The starting design is a 73-residue minibinder that lays its first strand along one loop of the target and rests a helix against the neighboring surface. The target is PhoE, a broad-specificity phosphatase from Micromonosporaceae. None of these binders has been made or tested, so structures and outcomes alike are predictions.

Target: MNLLLVRHAMPAFGPDVPAPEWELSSEGRCEARALARVLPPDALLVASREPKARQTLEPAGSVYTDARFDEVARDEPYEGDFRARRRAYVTGTDYPGWEPRERVAARFAEAVSFWAARAEERPLVIASHGMAMTVWLAATVALADPGAFWADLRLPDLLTVDMAAEQVSRSGSADPPPIP

Starting design: SFSADLRVIRIAPTPKGSYRVIMEDDDGEEVEAILSPDSLSVRYKGRFFFYDLSQDDSREARDLLRDIVDALL

Predicted complex (target, then binder):
Amino acid sequence: MNLLLVRHAMPAFGPDVPAPEWELSSEGRCEARALARVLPPDALLVASREPKARQTLEPAGSVYTDARFDEVARDEPYEGDFRARRRAYVTGTDYPGWEPRERVAARFAEAVSFWAARAEERPLVIASHGMAMTVWLAATVALADPGAFWADLRLPDLLTVDMAAEQVSRSGSADPPPIP
Amino acid sequence: SFSADLRVIRIAPTPKGSYRVIMEDDDGEEVEAILSPDSLSVRYKGRFFFYDLSQDDSREARDLLRDIVDALL
């Protein structure tokens, strides 16, 4: 199976709209169009139910949604070291009011299995979010350092997942090639 | 312009549809940013930086914006 994971592109933000409801910014829509040029043709496209994830794939075709690919549900305060807290979560720390990692991994895995069966021989492209993807990958493939993997994710990011080899790699859309 | 590894510490919405963002560099120096949909202003080590996000092609402004948005996600 040819499986690709996408972290969504740059959202438009504002204090009047909760983050799960943000749509892509103009820059994010430009990034989504660029992504479409490197995705496999005829891929089955699935996103979380968060609009920014769906919109990241839409330039490439019709997009199904599945809430099992949503970001980690959590009560997170607007203070403290945000990145350290999230890094600790993906590496094993439990927080009150946060979705348990095991539940995140399970729901993500169930959705992957469901959509892989529907894709059959087609490539499967899933747009999701940094913590949810990392938690699932840490449970599924050989991640040497899930915390570093999470910390190094790009916005957007395109990843190839080889389930049989238990490996994940970044697919080539981010850096321009060297000039000869 | 400036370049620093910044850690987002606090975010507060303002009445005018922006965010006040408090960050720290590796030395513990405070960085204060006001982020609006179309602009980013930063106060750091007694200096002031302003970025027009509607036309900004600066790598530093883009990196800083992504760090702040990433904290809000």

The binder's I9 and I11 form backbone hydrogen bonds with target G80 and Y78, while Y19, on the second strand, covers target F13, G14 and P15. On the helix, R66 forms salt bridges with target E27 and E31, and D70 with target R7 and R83. The closing L72 and L73 lie against target W22.

Edits always name binder residues. Each variant is built on and compared with the reference, the best design so far, initially the starting design.

Is I11A+Y19K an upgrade over the reference? No, it's a predicted downgrade. Alanine keeps the backbone bond to target Y78 but no longer reaches F82. Lysine still meets target F13 but gives up G14 and P15, including the hydrogen bond to G14. Either loss could be responsible.

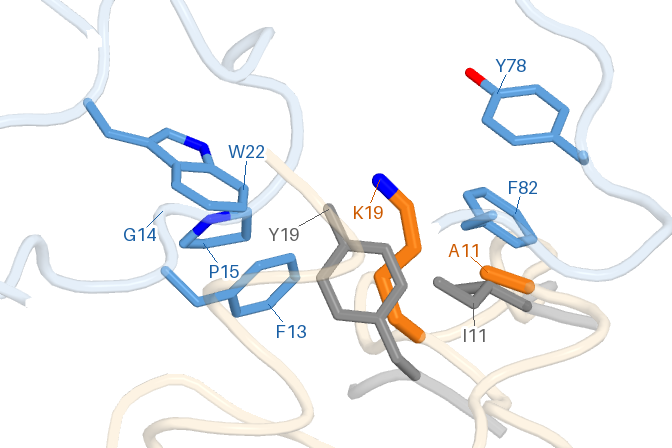
Y19K and I11A near target F13, G14, P15, Y78 and F82, with old side chains in gray, new ones in orange and target residues in blue. Here and below, any dashes link polar atoms that lie close in one sampled model; the text goes by what most predictions agree on, which may be fewer bonds.

After L72I+L73S, does the binder bind more or less avidly? Less avidly, the prediction suggests. Isoleucine preserves the contact with target W22. Serine keeps W22 and the backbone bond to target R74 but loses H8 and K52, so it may be too small and polar to replace leucine.

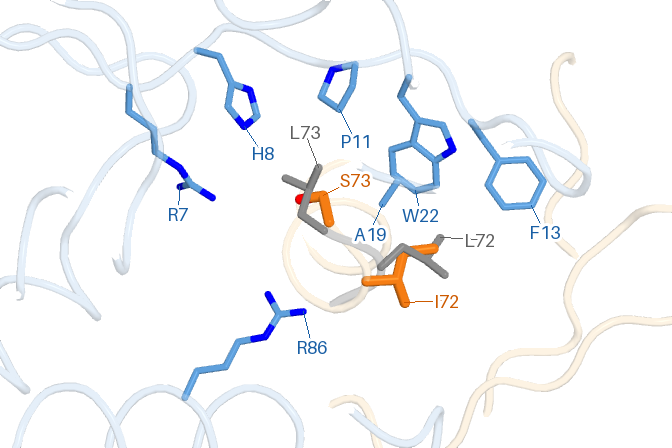
L73S and L72I near target H8, W22 and R86.

Does R66K+D70N strengthen, weaken or preserve binding? It preserves it, by the computed estimate, and the reference stays. Lysine drops the salt bridges to target E27 and E31 and only grazes L155. Neutral asparagine trades the bridges to target R7 and R83 for a hydrogen bond to R7. These charge pairs seem dispensable here.

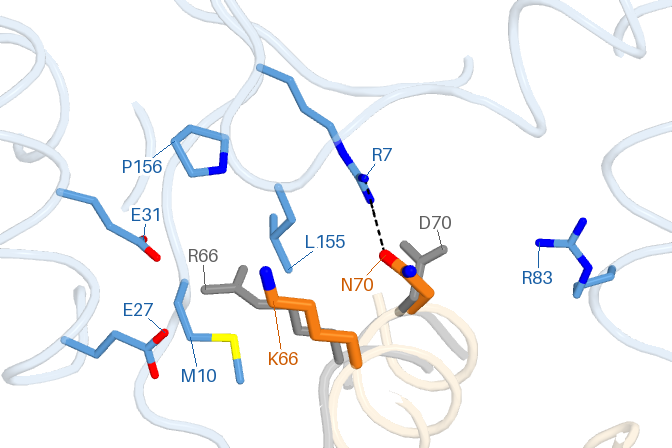
D70N and R66K near target R7, E27, E31, R83 and L155.

What's the likely effect of P13L+L72Q? A large predicted loss in binding. Proline had touched target P15, and leucine W22, but the variant has no reliable placement to inspect. A polar amide may suit the tryptophan surface poorly, though the strand edit could also contribute.

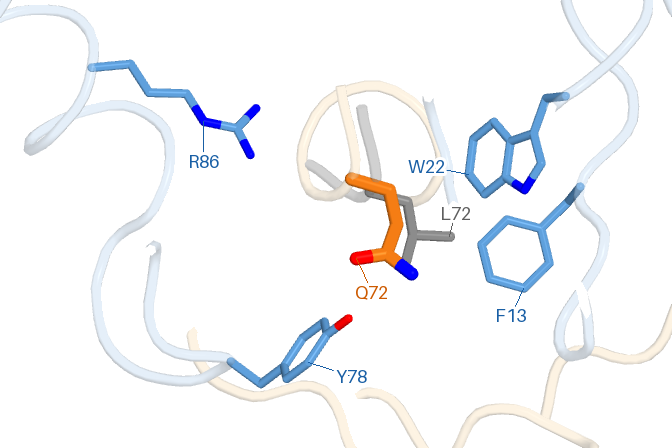
L72Q near target F13, W22, Y78 and R86.

Does V8Y+I11F improve on the reference? No, it's a predicted sideways move and is not kept. Tyrosine takes over valine's contact with target F82. Phenylalanine keeps its backbone bond while its side chain shifts from target F82 to Y78, and binder D67 gains a salt bridge to target R83. The strand seems to tolerate this pair of rings.

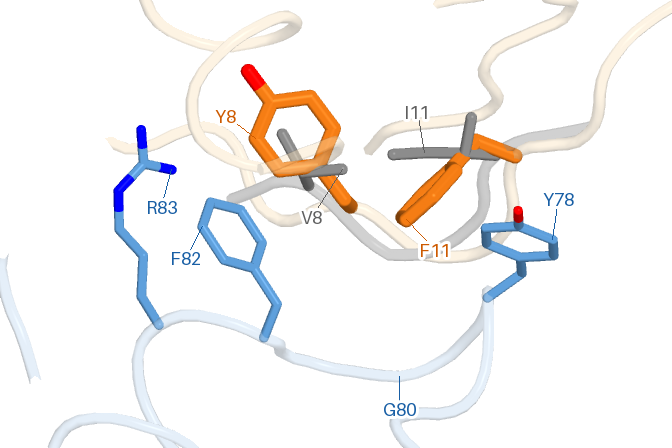
V8Y and I11F near target Y78, G80, F82 and R83.

With S36L+R66E+L72D, is binding more or less avid? Far less, as modelled, with no dependable bound arrangement. Serine had only brushed target F13. Glutamate puts negative charge where arginine paired with target E27 and E31, and aspartate puts it where leucine met W22. Repulsion and the cost of burying a charge are both plausible causes.

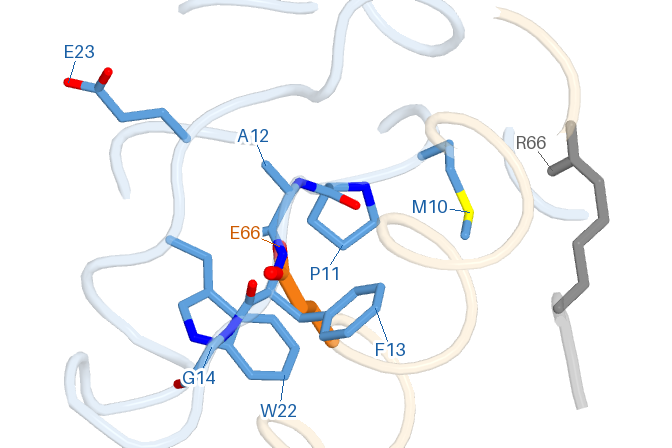
R66E, with the variant laid onto the earlier design's pose, near target M10, P11, F13 and W22.

What is the best estimate for S18V+L73F? Predicted binding weakens greatly, and the binder's position becomes uncertain. Serine had little contact with target P15, whereas leucine fitted among H8, W22 and K52. A rigid ring may fit that space badly, but its effect cannot be separated from the valine's.

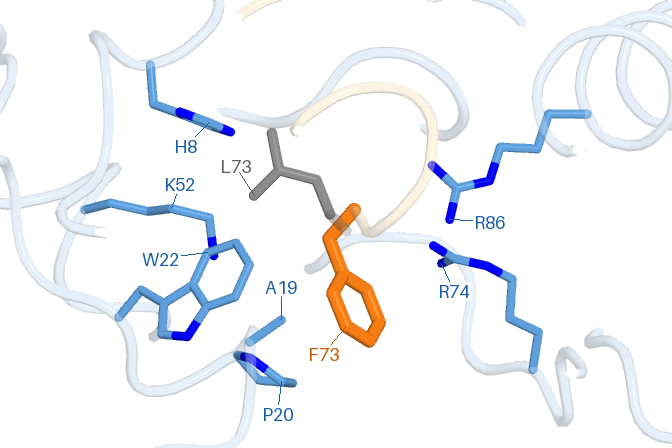
L73F near target H8, W22, K52 and R74.

What is R62K+R66Y+D70E likely to do? It brings a predicted gain in binding and becomes the reference. Position 62 loses a marginal contact with target E27. Tyrosine exchanges arginine's salt bridges for contact with the nonpolar target M10, and the longer glutamate retains aspartate's bridges to target R7 and R83. Better packing or better reach could each explain the gain.

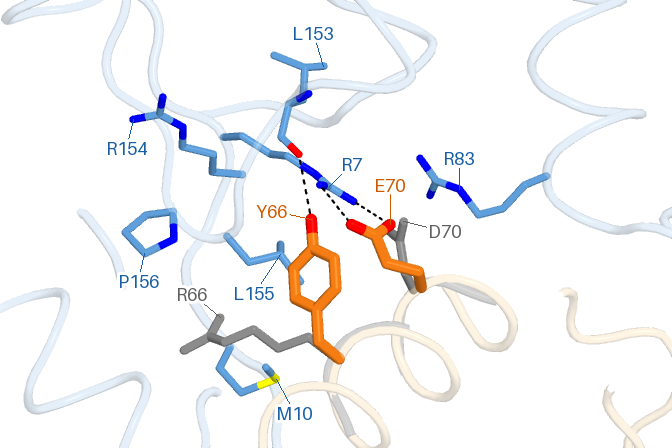
D70E and R66Y near target R7, M10, R83 and L155.

Is I9M+L65V an upgrade? Yes, it's a predicted upgrade, and both edits carry forward. Flexible methionine keeps the backbone bond to target G80 and adds side-chain contact with G80 and D81. Valine still reaches target F13, as leucine did. Binder R10 also gains a salt bridge to target E79, and binder Y66 a hydrogen bond to the backbone of target L155, so the benefit may be spread out.

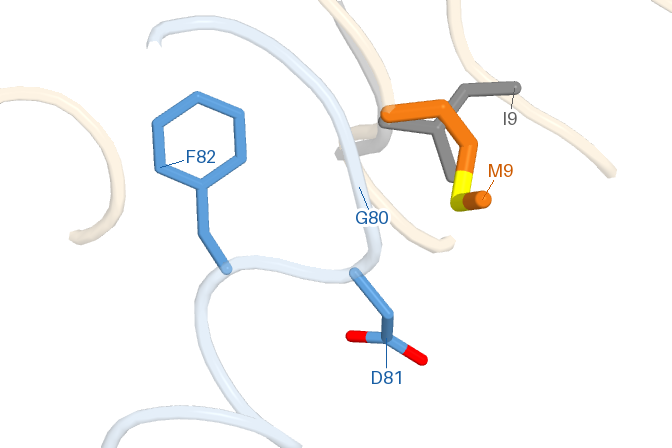
I9M near target G80, D81 and F82.

After V8H+S18W, is the target bound more or less avidly? Less avidly, by prediction. The more polar histidine leaves target F82, which both valine and tyrosine contacted, and tryptophan finds no lasting partner where serine skimmed target P15. Binder M9 loses its packing, and binder R7 its salt bridge to target D81, suggesting a loosened strand.

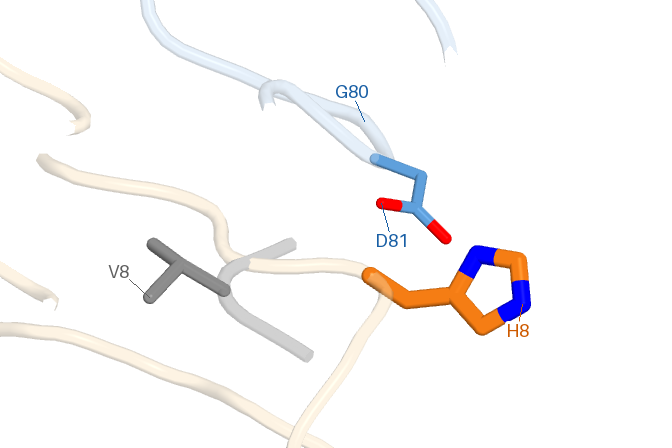
V8H near target G80 and D81, with the old binder laid onto the new pose.

Would P13I+Q55K strengthen, weaken or preserve binding? It strengthens it, by the computed estimate, and becomes the reference. Proline by now only grazes target P15, whereas isoleucine, a branched residue well suited to strands, sits against it. Binder I11 also gains side-chain contact with target Y78. Position 55, in a loop, has no lasting target contact before or after, making P13I the likelier contributor.

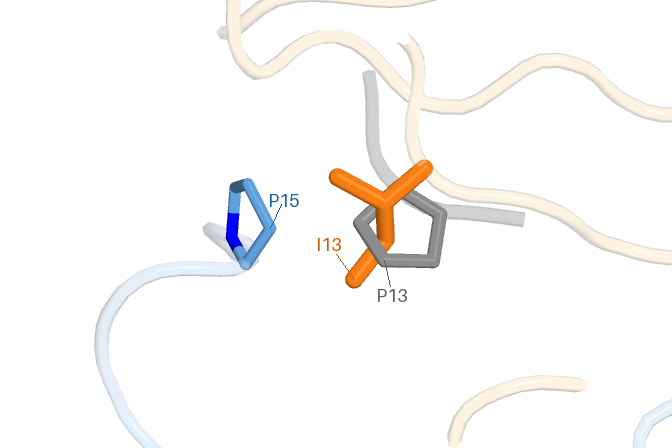
P13I beside target P15.

What's the likely effect of M9I+R59W+L72F? A predicted loss in binding. Isoleucine gives up target D81, and helix position 59 stays clear of the target. Phenylalanine touches target A19 as well as W22, but binder L73 loses W22 and K52. The ring may gain its contact at its neighbor's expense.

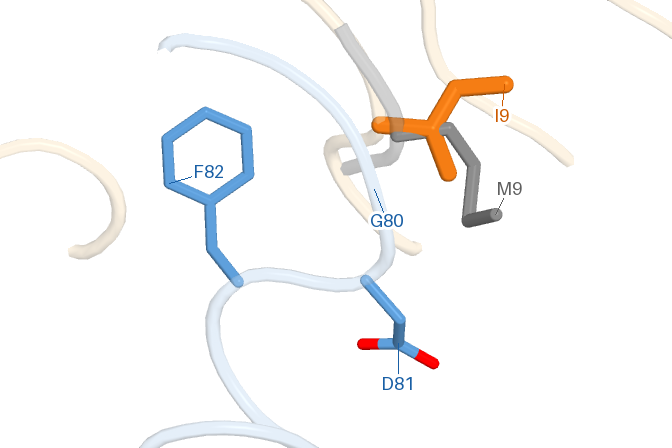
M9I near target G80, D81 and F82.

Does I11Q+P37K+A71G upgrade the reference? No, it's a large predicted downgrade. Glutamine loses the backbone bond to target Y78 and the close contact with Y78 and F82. Glycine also loses target F82 and may destabilize the helix, while loop position 37 remains at the fringe of target F13. Uncovering the aromatic patch is a plausible cause.

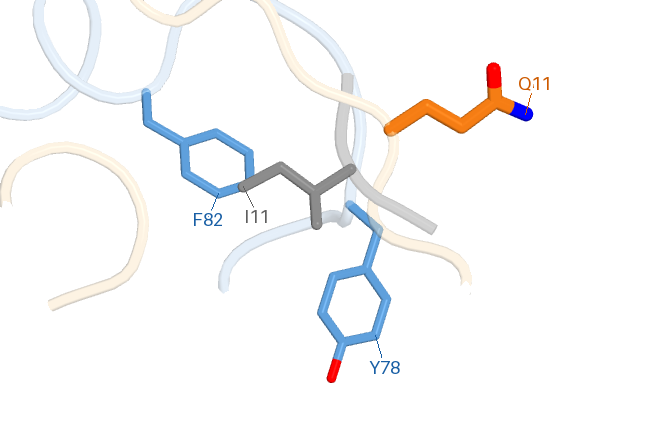
I11Q near target Y78 and F82.

With P37I+L73W, does the binder hold on more or less avidly? Much less avidly, in the model. Isoleucine makes fuller contact with target F13. Tryptophan adds target P11 and a backbone bond to R86 but loses K52, and binder Y66 switches its hydrogen bond from target L155 to R7. The contacts do not clearly explain so large a drop, though a ring at 73 again accompanies a loss.

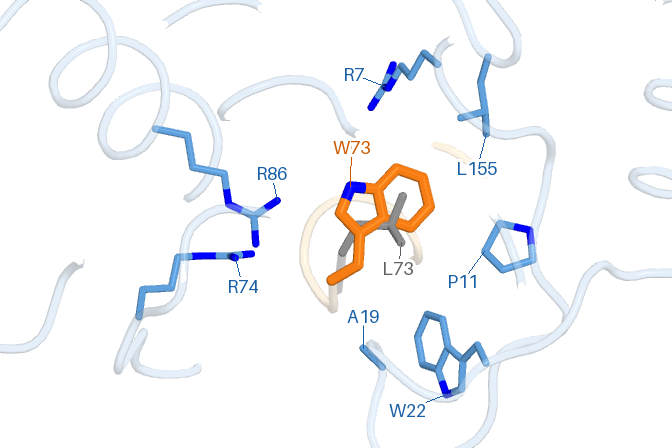
L73W near target P11, W22, R74, R86 and L155.

What is the best estimate for I13P+Y66R? Predicted binding weakens. Both edits restore starting residues. Proline slips back from target P15, and binder I11 loses side-chain contact with target Y78. Arginine gives up tyrosine's hold on target L155 without recovering its original salt bridges. This supports I13 and Y66 as a pair, without dividing the credit.

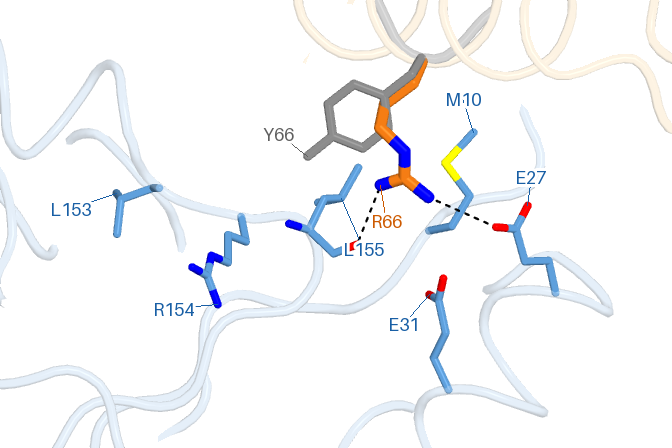
Y66R near target M10, E27, E31 and L155.

What is I11L+Y19S likely to do? It brings a large predicted loss in binding. Leucine keeps isoleucine's contacts with target Y78 and F82. Serine abandons target G14 and P15, and binder V65 and V69 come away from target F13. Losing the tyrosine is the more apparent cause, as it may organize this whole patch.

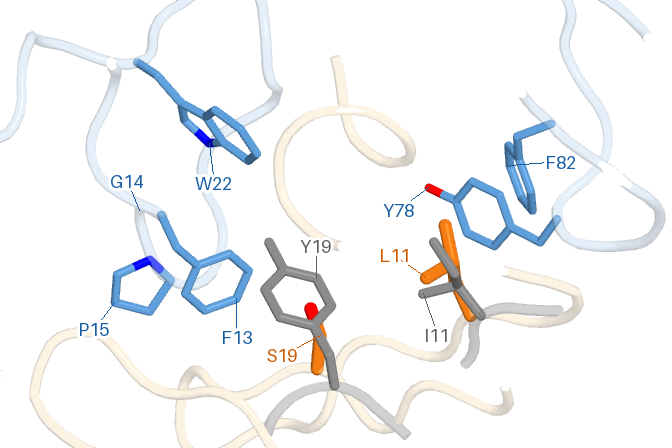
Y19S and I11L near target F13, G14, P15, Y78 and F82.

The best design overall carries I9M+P13I+Q55K+R62K+L65V+R66Y+D70E. It is predicted to bind far better than the start, with a confidently modelled interface.

Final design: SFSADLRVMRIAITPKGSYRVIMEDDDGEEVEAILSPDSLSVRYKGRFFFYDLSKDDSREAKDLVYDIVEALL

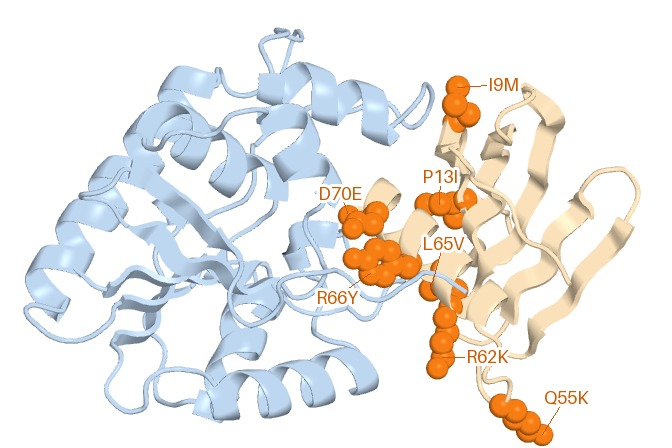
The final complex, with the target in pale blue, the binder in pale orange and side chains that differ from the start as orange spheres.

For this target, the predictions favor a binder strand that bonds to the backbone of target Y78, G80 and F82, with valine at 8, methionine at 9 and a sizable hydrophobic residue at 11. They favor covering the target's F13–P15 loop with binder I13 and Y19, helped by L35, V65 and V69. On the helix, they favor Y66 against target L155, E70 facing target R7 and R83, and A71 against target F82, followed by leucines at 72 and 73 beside target W22.

Most edits came in groups with no single cause isolated, so the cautions are inferences. The predictions argue against replacing Y19, against histidine at 8, small or polar residues at 11, polar or aromatic residues at 72 and 73, and an acid at 66. Overall, they favor well-fitted nonpolar contact and backbone pairing over bulk or salt bridges alone.